Student: The target is a glycosyl hydrolase family protein from Acetobacteraceae.

Target sequence: MSSYFSESFNNGVGALNHTWGNGIDTSVRGQVTVSGNSGIMENPWGSAAGHGYGTYSITLSMSGHAPGPAALLWPGNDKWPGPEYDLAEFIGGRPYGTMHFKGSDGNDVYGSIYYNGVDESKVHTYTLDWQPGRLTFSVDGKVYGGFSDNVGRDFDHGGINEVFSIMNRGGGTSITVYDLSYSPSGGGGGAVQAEVTTTGSSTANIDVLSADAVAQANADHGASQYEGLPGWMWPAEARWWDNG

Starting minibinder: MTNEELEKEIEEKGIFPPVVEAVKANEPVEMYVLEDDDGEKYYLRVSDKDDKFVTIKVYNEDGDLLLIFVLQLD

A model of the two together, with the target as the first chain:
């Protein structure tokens, strides 16, 4: 039975009082700005620290139009690689969300969801819905994607809870946060099925590697498009050598 | 190369738009093979799709999962 949590920064950093660096600006009531190599975080004292399944929202803007700003959930046990869920970071000209997890070889593996068309210099609410076996990433109520594989369990289900963190890395960027909140999973809480409007606009580059094989793959049941690849790369249904 | 460098290279090579267009057109999607300057190979495949999203997974030659991308279809 998790509790609702919120922080609006009306009294300094509030509950995010695990701090580092010199770029933490709380001089304006109702917001915090983090710049330079600095951050604030709820205390990651163990696997039970922070919050479990539910909906996480952070209302923020970014400055500097470059990598540096980050608004995220950090594993409560403070161990990495581990389950880190980033609601908003910046790379390649737009904000994005990320799921990090520890791979079978012990290294960090991550998945990315690009928030194409979002102007990070404006205030937006970035939302993560964490349910058993599923993450859903949204900006201003629009779903941009999610993961249904490799999702961590919360502490009550044998995994690790998550703590809020706001940080910045670099001298030319900053992140300003106005509000953050957590709502625990309700009785009817499933995947967010928000109606979304997208402008699937893209600036495609020429990719010589893909053009020749697409036409050939359309003719086959998938086998020829995998020729020259290691067997583990073939989908199970295409593995002609493994009938059983 | 690092996963961060690989992510940047994949985006810059413009692989995603042709994948998105093929999925929107309900066409089979090719698996991509990438090679870096040191001769290391990376394998991209579509692992899942629905009417809103397509998921791409990237592996090394040993079969280790390195990166996941979830791309909007519309």
């Amino acid at each position: 039975m998790s509790s609702y949590f919120s922080e609006s920064f009306n009294n300094g950093v509030g509950a995010l009082n695990h701090t580092w660096g010199n770029g933490i600006d709380t001089s304006v009531r109702g917001q915090v700005t983090v710049s330079g190599n600095s951050g604030i975080m709820e205390n990651p004292w163990g696997s039970a620290a922070g919050h479990g399944y539910g909906t996480y929202s952070i209302t923020l803007s970014m400055s500097g139009h470059a990598p540096g700003p980050a608004a995220l959930l950090w594993p409560g046990n403070d161990k990495w690689p581990g389950p880190e869920y980033d609601l908003a970071e910046f790379i390649g000209g737009r904000p994005y969300g990320t799921m990090h997890f520890k791979g079978s070889d012990g290294n960090d593996v991550y998945g990315s969801i690009y928030y194409n068309g979002v102007d990070e210099s404006k205030v937006h609410t970035y939302t993560l819905d964490w349910q058993p076996g599923r993450l859903t990433f949204s900006v201003d109520g629009k779903v941009y994607g999610g993961f249904s594989d490799n999702v961590g369990r919360d502490f009550d289900h044998g995994g690790i809870n998550e703590v809020f963190s706001i940080m910045n890395r670099g001298g030319g960027t900053s992140i300003t946060v106005y509000d953050l909140s957590y709502s625990p999973s309700g009785g009817g809480g499933g995947a967010v099925q928000a109606e979304v409007t997208t402008t699937g606009s893209s600036t495609a580059n020429i990719d010589v590697l893909s053009a020749d094989a697409v036409a050939q793959a359309n003719a086959d049941h998938g086998a020829s498009q995998y020729e020259g690849l290691p067997g583990w790369m073939w989908p199970a249904e295409a593995r002609w050598w493994d009938n059983g | 190369m690092t996963n961060e460098e690989l992510e940047k290279e994949i985006e810059e090579k413009g692989i995603f738009p042709p994948v998105v267009e093929a999925v929107k057109a309900n066409e089979p999607v090719e698996m991509y093979v990438l090679e870096d300057d040191d001769g290391e190979k990376y394998y991209l495949r579509v692992s899942d799709k629905d009417d809103k999203f397509v998921t791409i997974k990237v592996y090394n030659e040993d079969g280790d999962l390195l990166l996941i991308f979830v791309l909007q279809l519309d």

All the structures and binding effects here are computed predictions, not measurements.

After the first round's edits, N3L, R45V and D64Y, does the binder bind more or less avidly?

Tutor: More avidly, the predictions suggest. L3 trades a hydrogen bond to the target's D108 backbone for packing and a backbone hydrogen bond with target Y110. V45 gives up a bond to target M233 and touches W241. Y64 rests against target D105, probably relieving the repulsion between two aspartates. No edit can be credited alone, and all three carry forward in the parent, our best design so far.

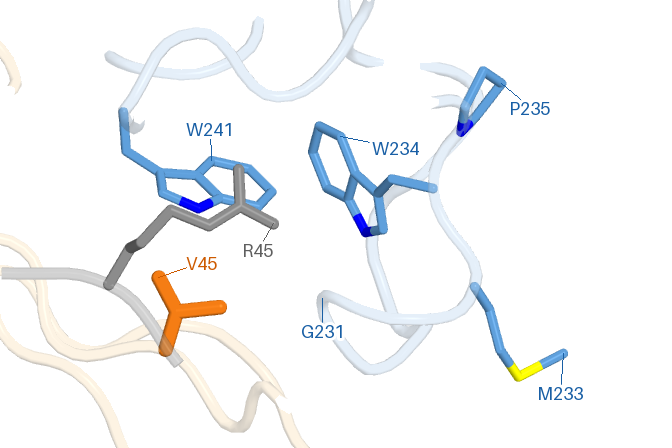
R45V near target M233 and W241, with the old side chain gray, the new one orange and target residues blue. Only one of the repeated predictions is pictured each time, with dashes for its possible hydrogen bonds; some don't hold up in repeat predictions, and the text doesn't count them.

Student: Where does the L6K variant land relative to the parent?

Tutor: Far below it, by prediction. L6, in the first helix, only grazes target I206. Lysine finds no lasting partner, and binder E5 loses target A204. Such small losses hardly explain the drop.

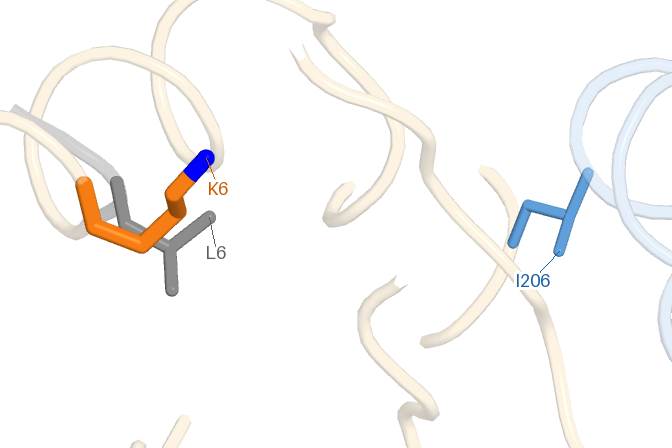
L6K beside target I206.

Student: If we introduce M31P and K49Q, should we expect improvement?

Tutor: Yes, improvement is expected. In a binder loop, M31 touches target V214, W240 and W241, whereas proline meets L229 and M233. Q49 gives up lysine's contact with target W232. The binder shifts, its M1 letting go while its Y43 and Y59 reach target M233 and W232. Rings may suit this hydrophobic patch. Both edits join the parent.

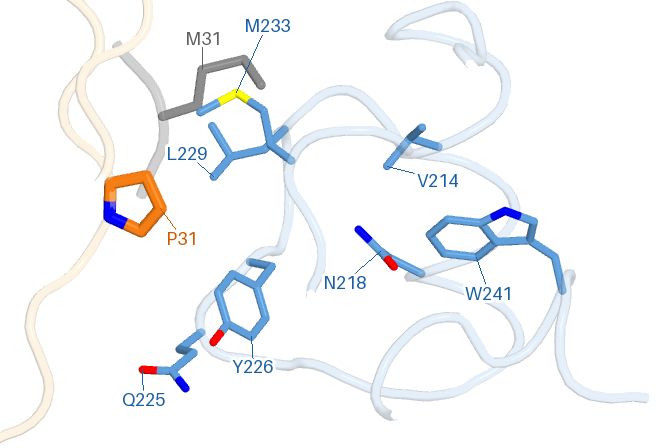
M31P among target V214, L229, M233 and W241.

Student: How would you describe the impact of P31N and L67A on binding?

Tutor: Strongly negative, the predictions say. Polar N31 keeps target L229 but loses M233, and A67 offers target Y110 less surface than leucine does. As the binder moves, its E7 loses a hydrogen bond to target S112, and its E11 a salt bridge to target R94. Either edit could be responsible.

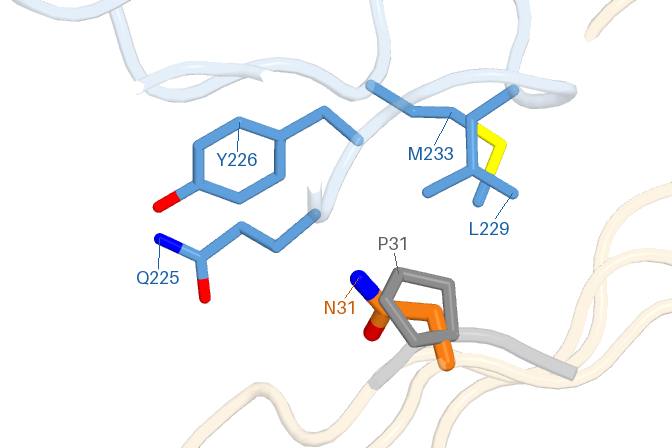
P31N near target L229 and M233.

Student: Weaker or stronger: the binder with E7P?

Tutor: Much weaker, as modelled. The parent's E7 hydrogen-bonds to target Y110, S112 and Y114, while the proline variant cannot be placed reliably at all. Proline lacks those bonding groups and probably disrupts the first helix too.

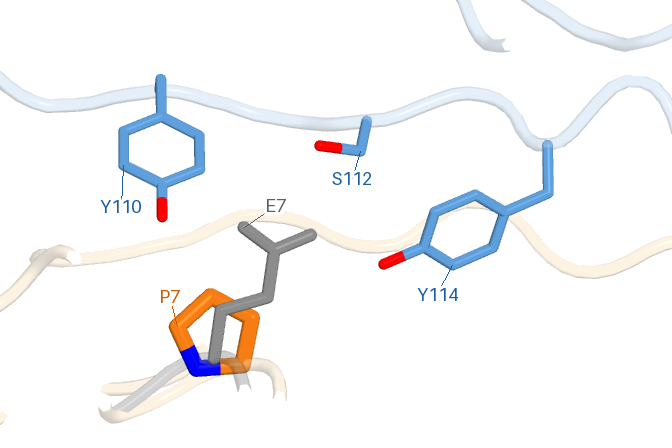
E7P with target Y110, S112 and Y114.

Student: After E7D, F53Q and I68V, is binding more or less avid?

Tutor: Far less avid, by prediction, with no trustworthy arrangement to inspect. In the parent, F53 covers target V143, Y144 and G145, and I68 nestles against target F101, G111 and F147. Glutamine and valine may thin that packing, and the shorter aspartate may not reach E7's partners.

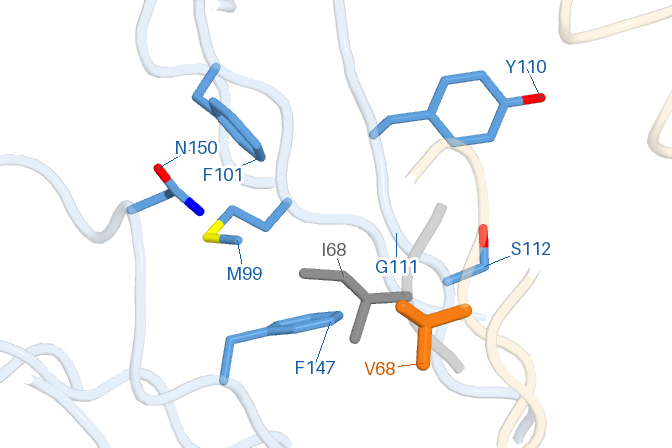
I68V near target F101, G111 and F147.

Student: Where does L66K land relative to the parent?

Tutor: Above it, in the predictions. Leucine, on the binder's fourth strand, only brushes target V109 and Y110, whereas lysine forms a salt bridge with target D105. An underused position apparently gains a complementary charge, and the parent takes this edit.

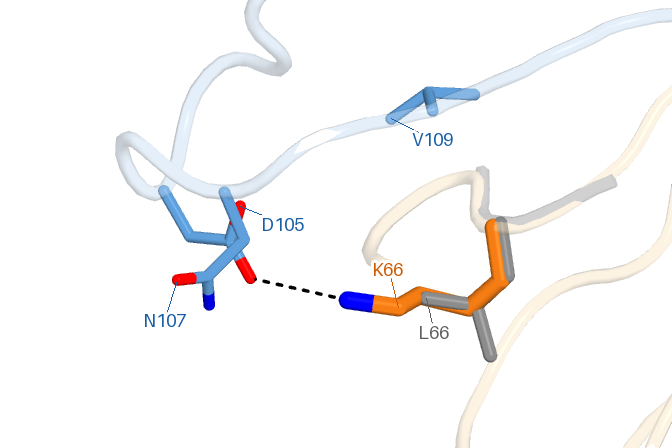
L66K beside target D105 and V109.

Student: Should we expect S47T with Q49M to improve the binder?

Tutor: No, expect no meaningful change. The binder shifts, and its residue 47 swaps a glancing touch on target G200 for one on V196. Its residue 49 has no stable partner either way. Both seem peripheral, and the parent stays.

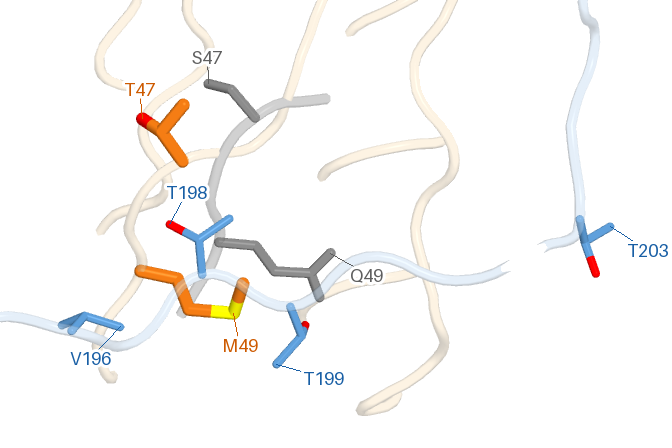
S47T and Q49M near target V196 and T199.

Student: What is the impact of E7Q, Y43M and Q72S?

Tutor: Negative, most likely, going by the model. Q7 keeps glutamate's hydrogen-bond partners and adds target I91. But M43 leaves the tyrosine's site on target P230, W232 and M233 for W241, and S72 loses target Y144. That lost packing may outweigh the shifted binder's new contacts with target Y110 and Y114.

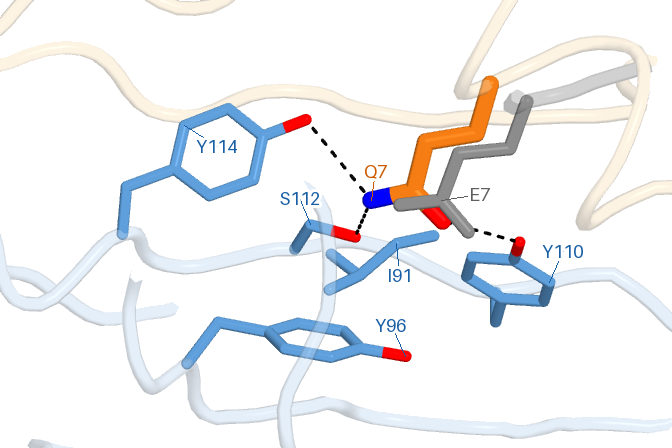
E7Q among target I91, Y110, S112 and Y114.

Student: Weaker or stronger with L3N, V45R and L67M?

Tutor: Predicted to be much weaker. N3 still touches target Y110 but loses its backbone hydrogen bond there and its contact with D108. R45 lacks even valine's faint touch on target M233, while M67 stays against Y110. The binder moves, separating its E7 from target S112 and its I68 from target G111. Undoing two earlier edits may hurt, though L67M could too.

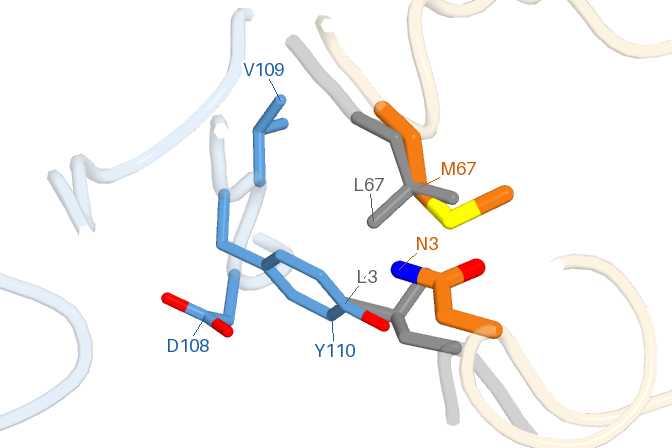
L3N and L67M near target D108, V109 and Y110.

Student: After E7Y and D48N, does it bind more or less avidly?

Tutor: Far less avidly, as computed. In a shifted arrangement, Y7 lies against target Y110 and Y114 but hydrogen-bonds only to Y114. N48 loses aspartate's bond to target T199. Aromatic packing may be a poor substitute for glutamate's polar network.

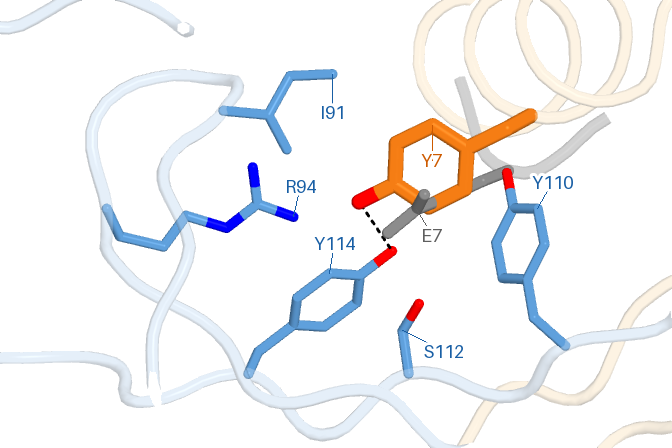
E7Y with target Y110, S112 and Y114.

Student: Where does the variant with E11L, D50K and K66R land?

Tutor: Below the parent, by prediction. L11 trades the salt bridge with target R94 for contact with I91 and Y114. R66 trades the bridge with target D105 for a backbone bond to Y110. Binder residue 50, previously unengaged, bridges to target E195, but the shifted binder also loses packing at target V143 and Y144. The gains apparently fail to cover the losses.

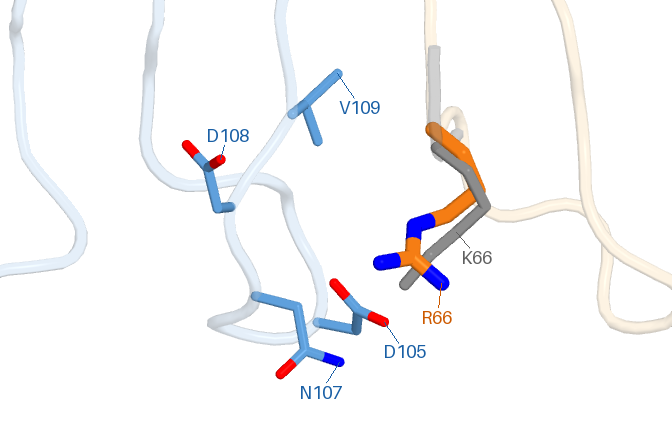
K66R near target D105 and V109.

Student: If we introduce E7R, E11S and I68L, should the binder improve?

Tutor: No, expect a steep decline, with its placement left uncertain. Arginine may upset E7's hydrogen bonds, serine cannot form the salt bridge to target R94, and leucine may fit differently against target F101 and F147. This round cannot separate those possibilities.

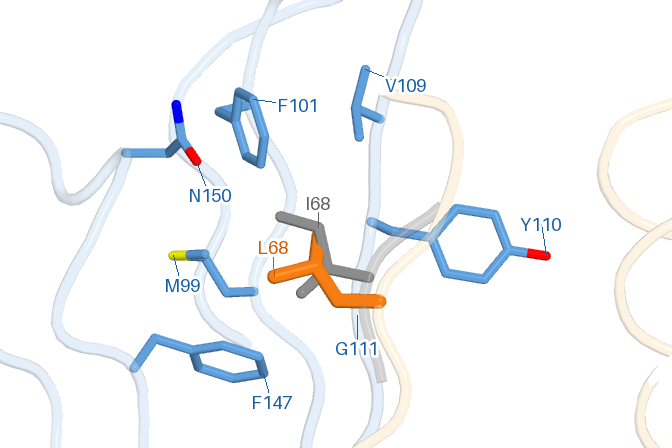
I68L near target F101, G111 and F147.

Student: How would you describe the impact of E30R, P31Q and L71M?

Tutor: Sharply negative, in the model. Binder residue 30 has no lasting contact before or after. Q31 meets target L229 instead of M233, and M71 loses target Y114. As the binder moves, its E11 gains contacts, but its L3 and E7 lose packing against target Y110, and the bond from E7 to target S112 breaks. The harm may thus spread beyond the edited sites.

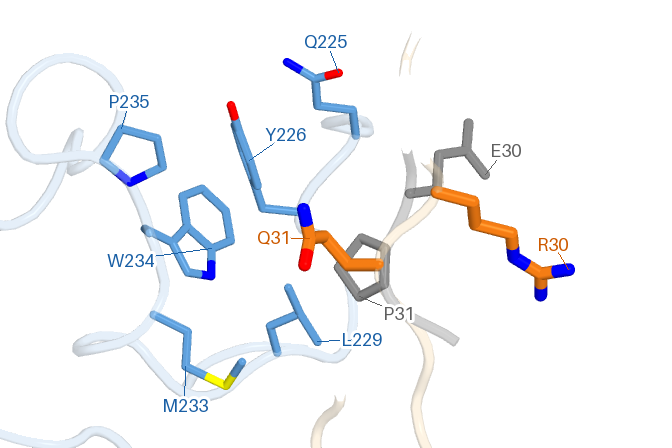
P31Q and E30R near target L229 and M233.

Student: Weaker or stronger with E7K, V29S and Y59W?

Tutor: Much weaker, by prediction. K7 touches target Y110 but makes none of glutamate's hydrogen bonds. Binder residue 29 stays unengaged, and W59 meets target W232 as tyrosine does. Binder E11 gains target Y114, while Q72 loses target Y144. E7K is the likeliest cause, though it is not isolated.

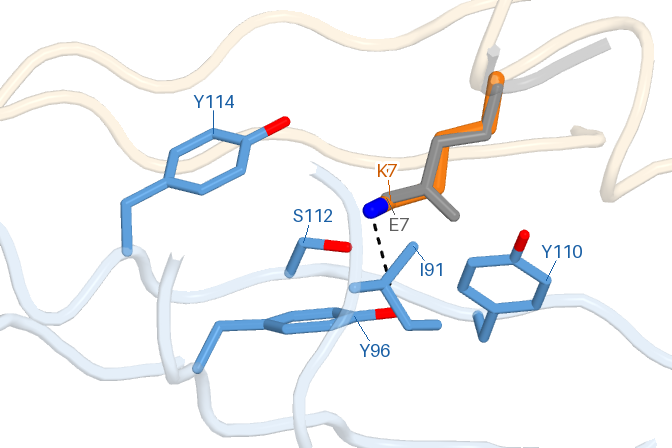
E7K with target Y110, S112 and Y114.

Student: Which design is best overall?

Tutor: The parent carrying N3L, M31P, R45V, K49Q, D64Y and L66K. It is predicted to be far better than the start, with a confidently modelled interface.

Its sequence: MTLEELEKEIEEKGIFPPVVEAVKANEPVEPYVLEDDDGEKYYLVVSDQDDKFVTIKVYNEDGYLKLIFVLQLD

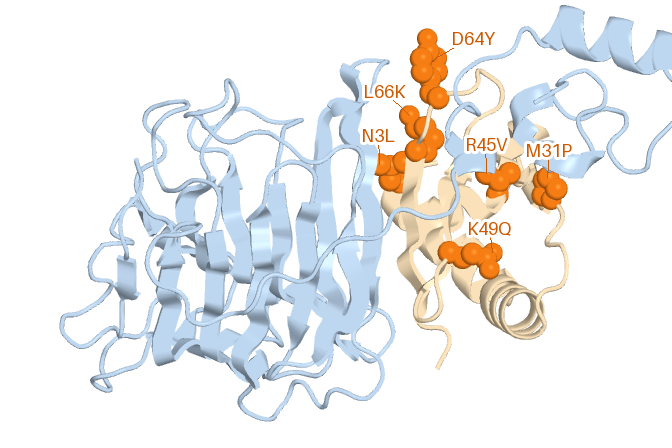
The final complex, with the target pale blue, the binder pale orange and side chains that differ from the start as orange spheres.

Student: What does this target want from a binder?

Tutor: The predictions favor a strand paired with the target's own, with binder I68 and V70 bonding to the target backbone across Y110 and S112. Hydrophobic side chains at binder positions 67 to 71 cover target F101, Y110, Y114 and F147, and binder F53 covers target V143 to G145.

In the first helix, they favor leucine at 3 and glutamate at 7, the latter bonding to target Y110, S112 and Y114. Every variant replacing E7 fares worse, least so the one whose glutamine keeps those bonds, though only proline is tried alone.

Around this core, they favor rings, binder P31, Y43 and Y59, against the target's W232 and M233 patch. They also favor complementary charges: binder E11, K57 and K66 opposite target R94, D149 and D105, respectively. They argue against proline or lysine in place of binder E7, lysine at binder position 6 and, more tentatively, polar side chains at 31 or an acid facing target D105.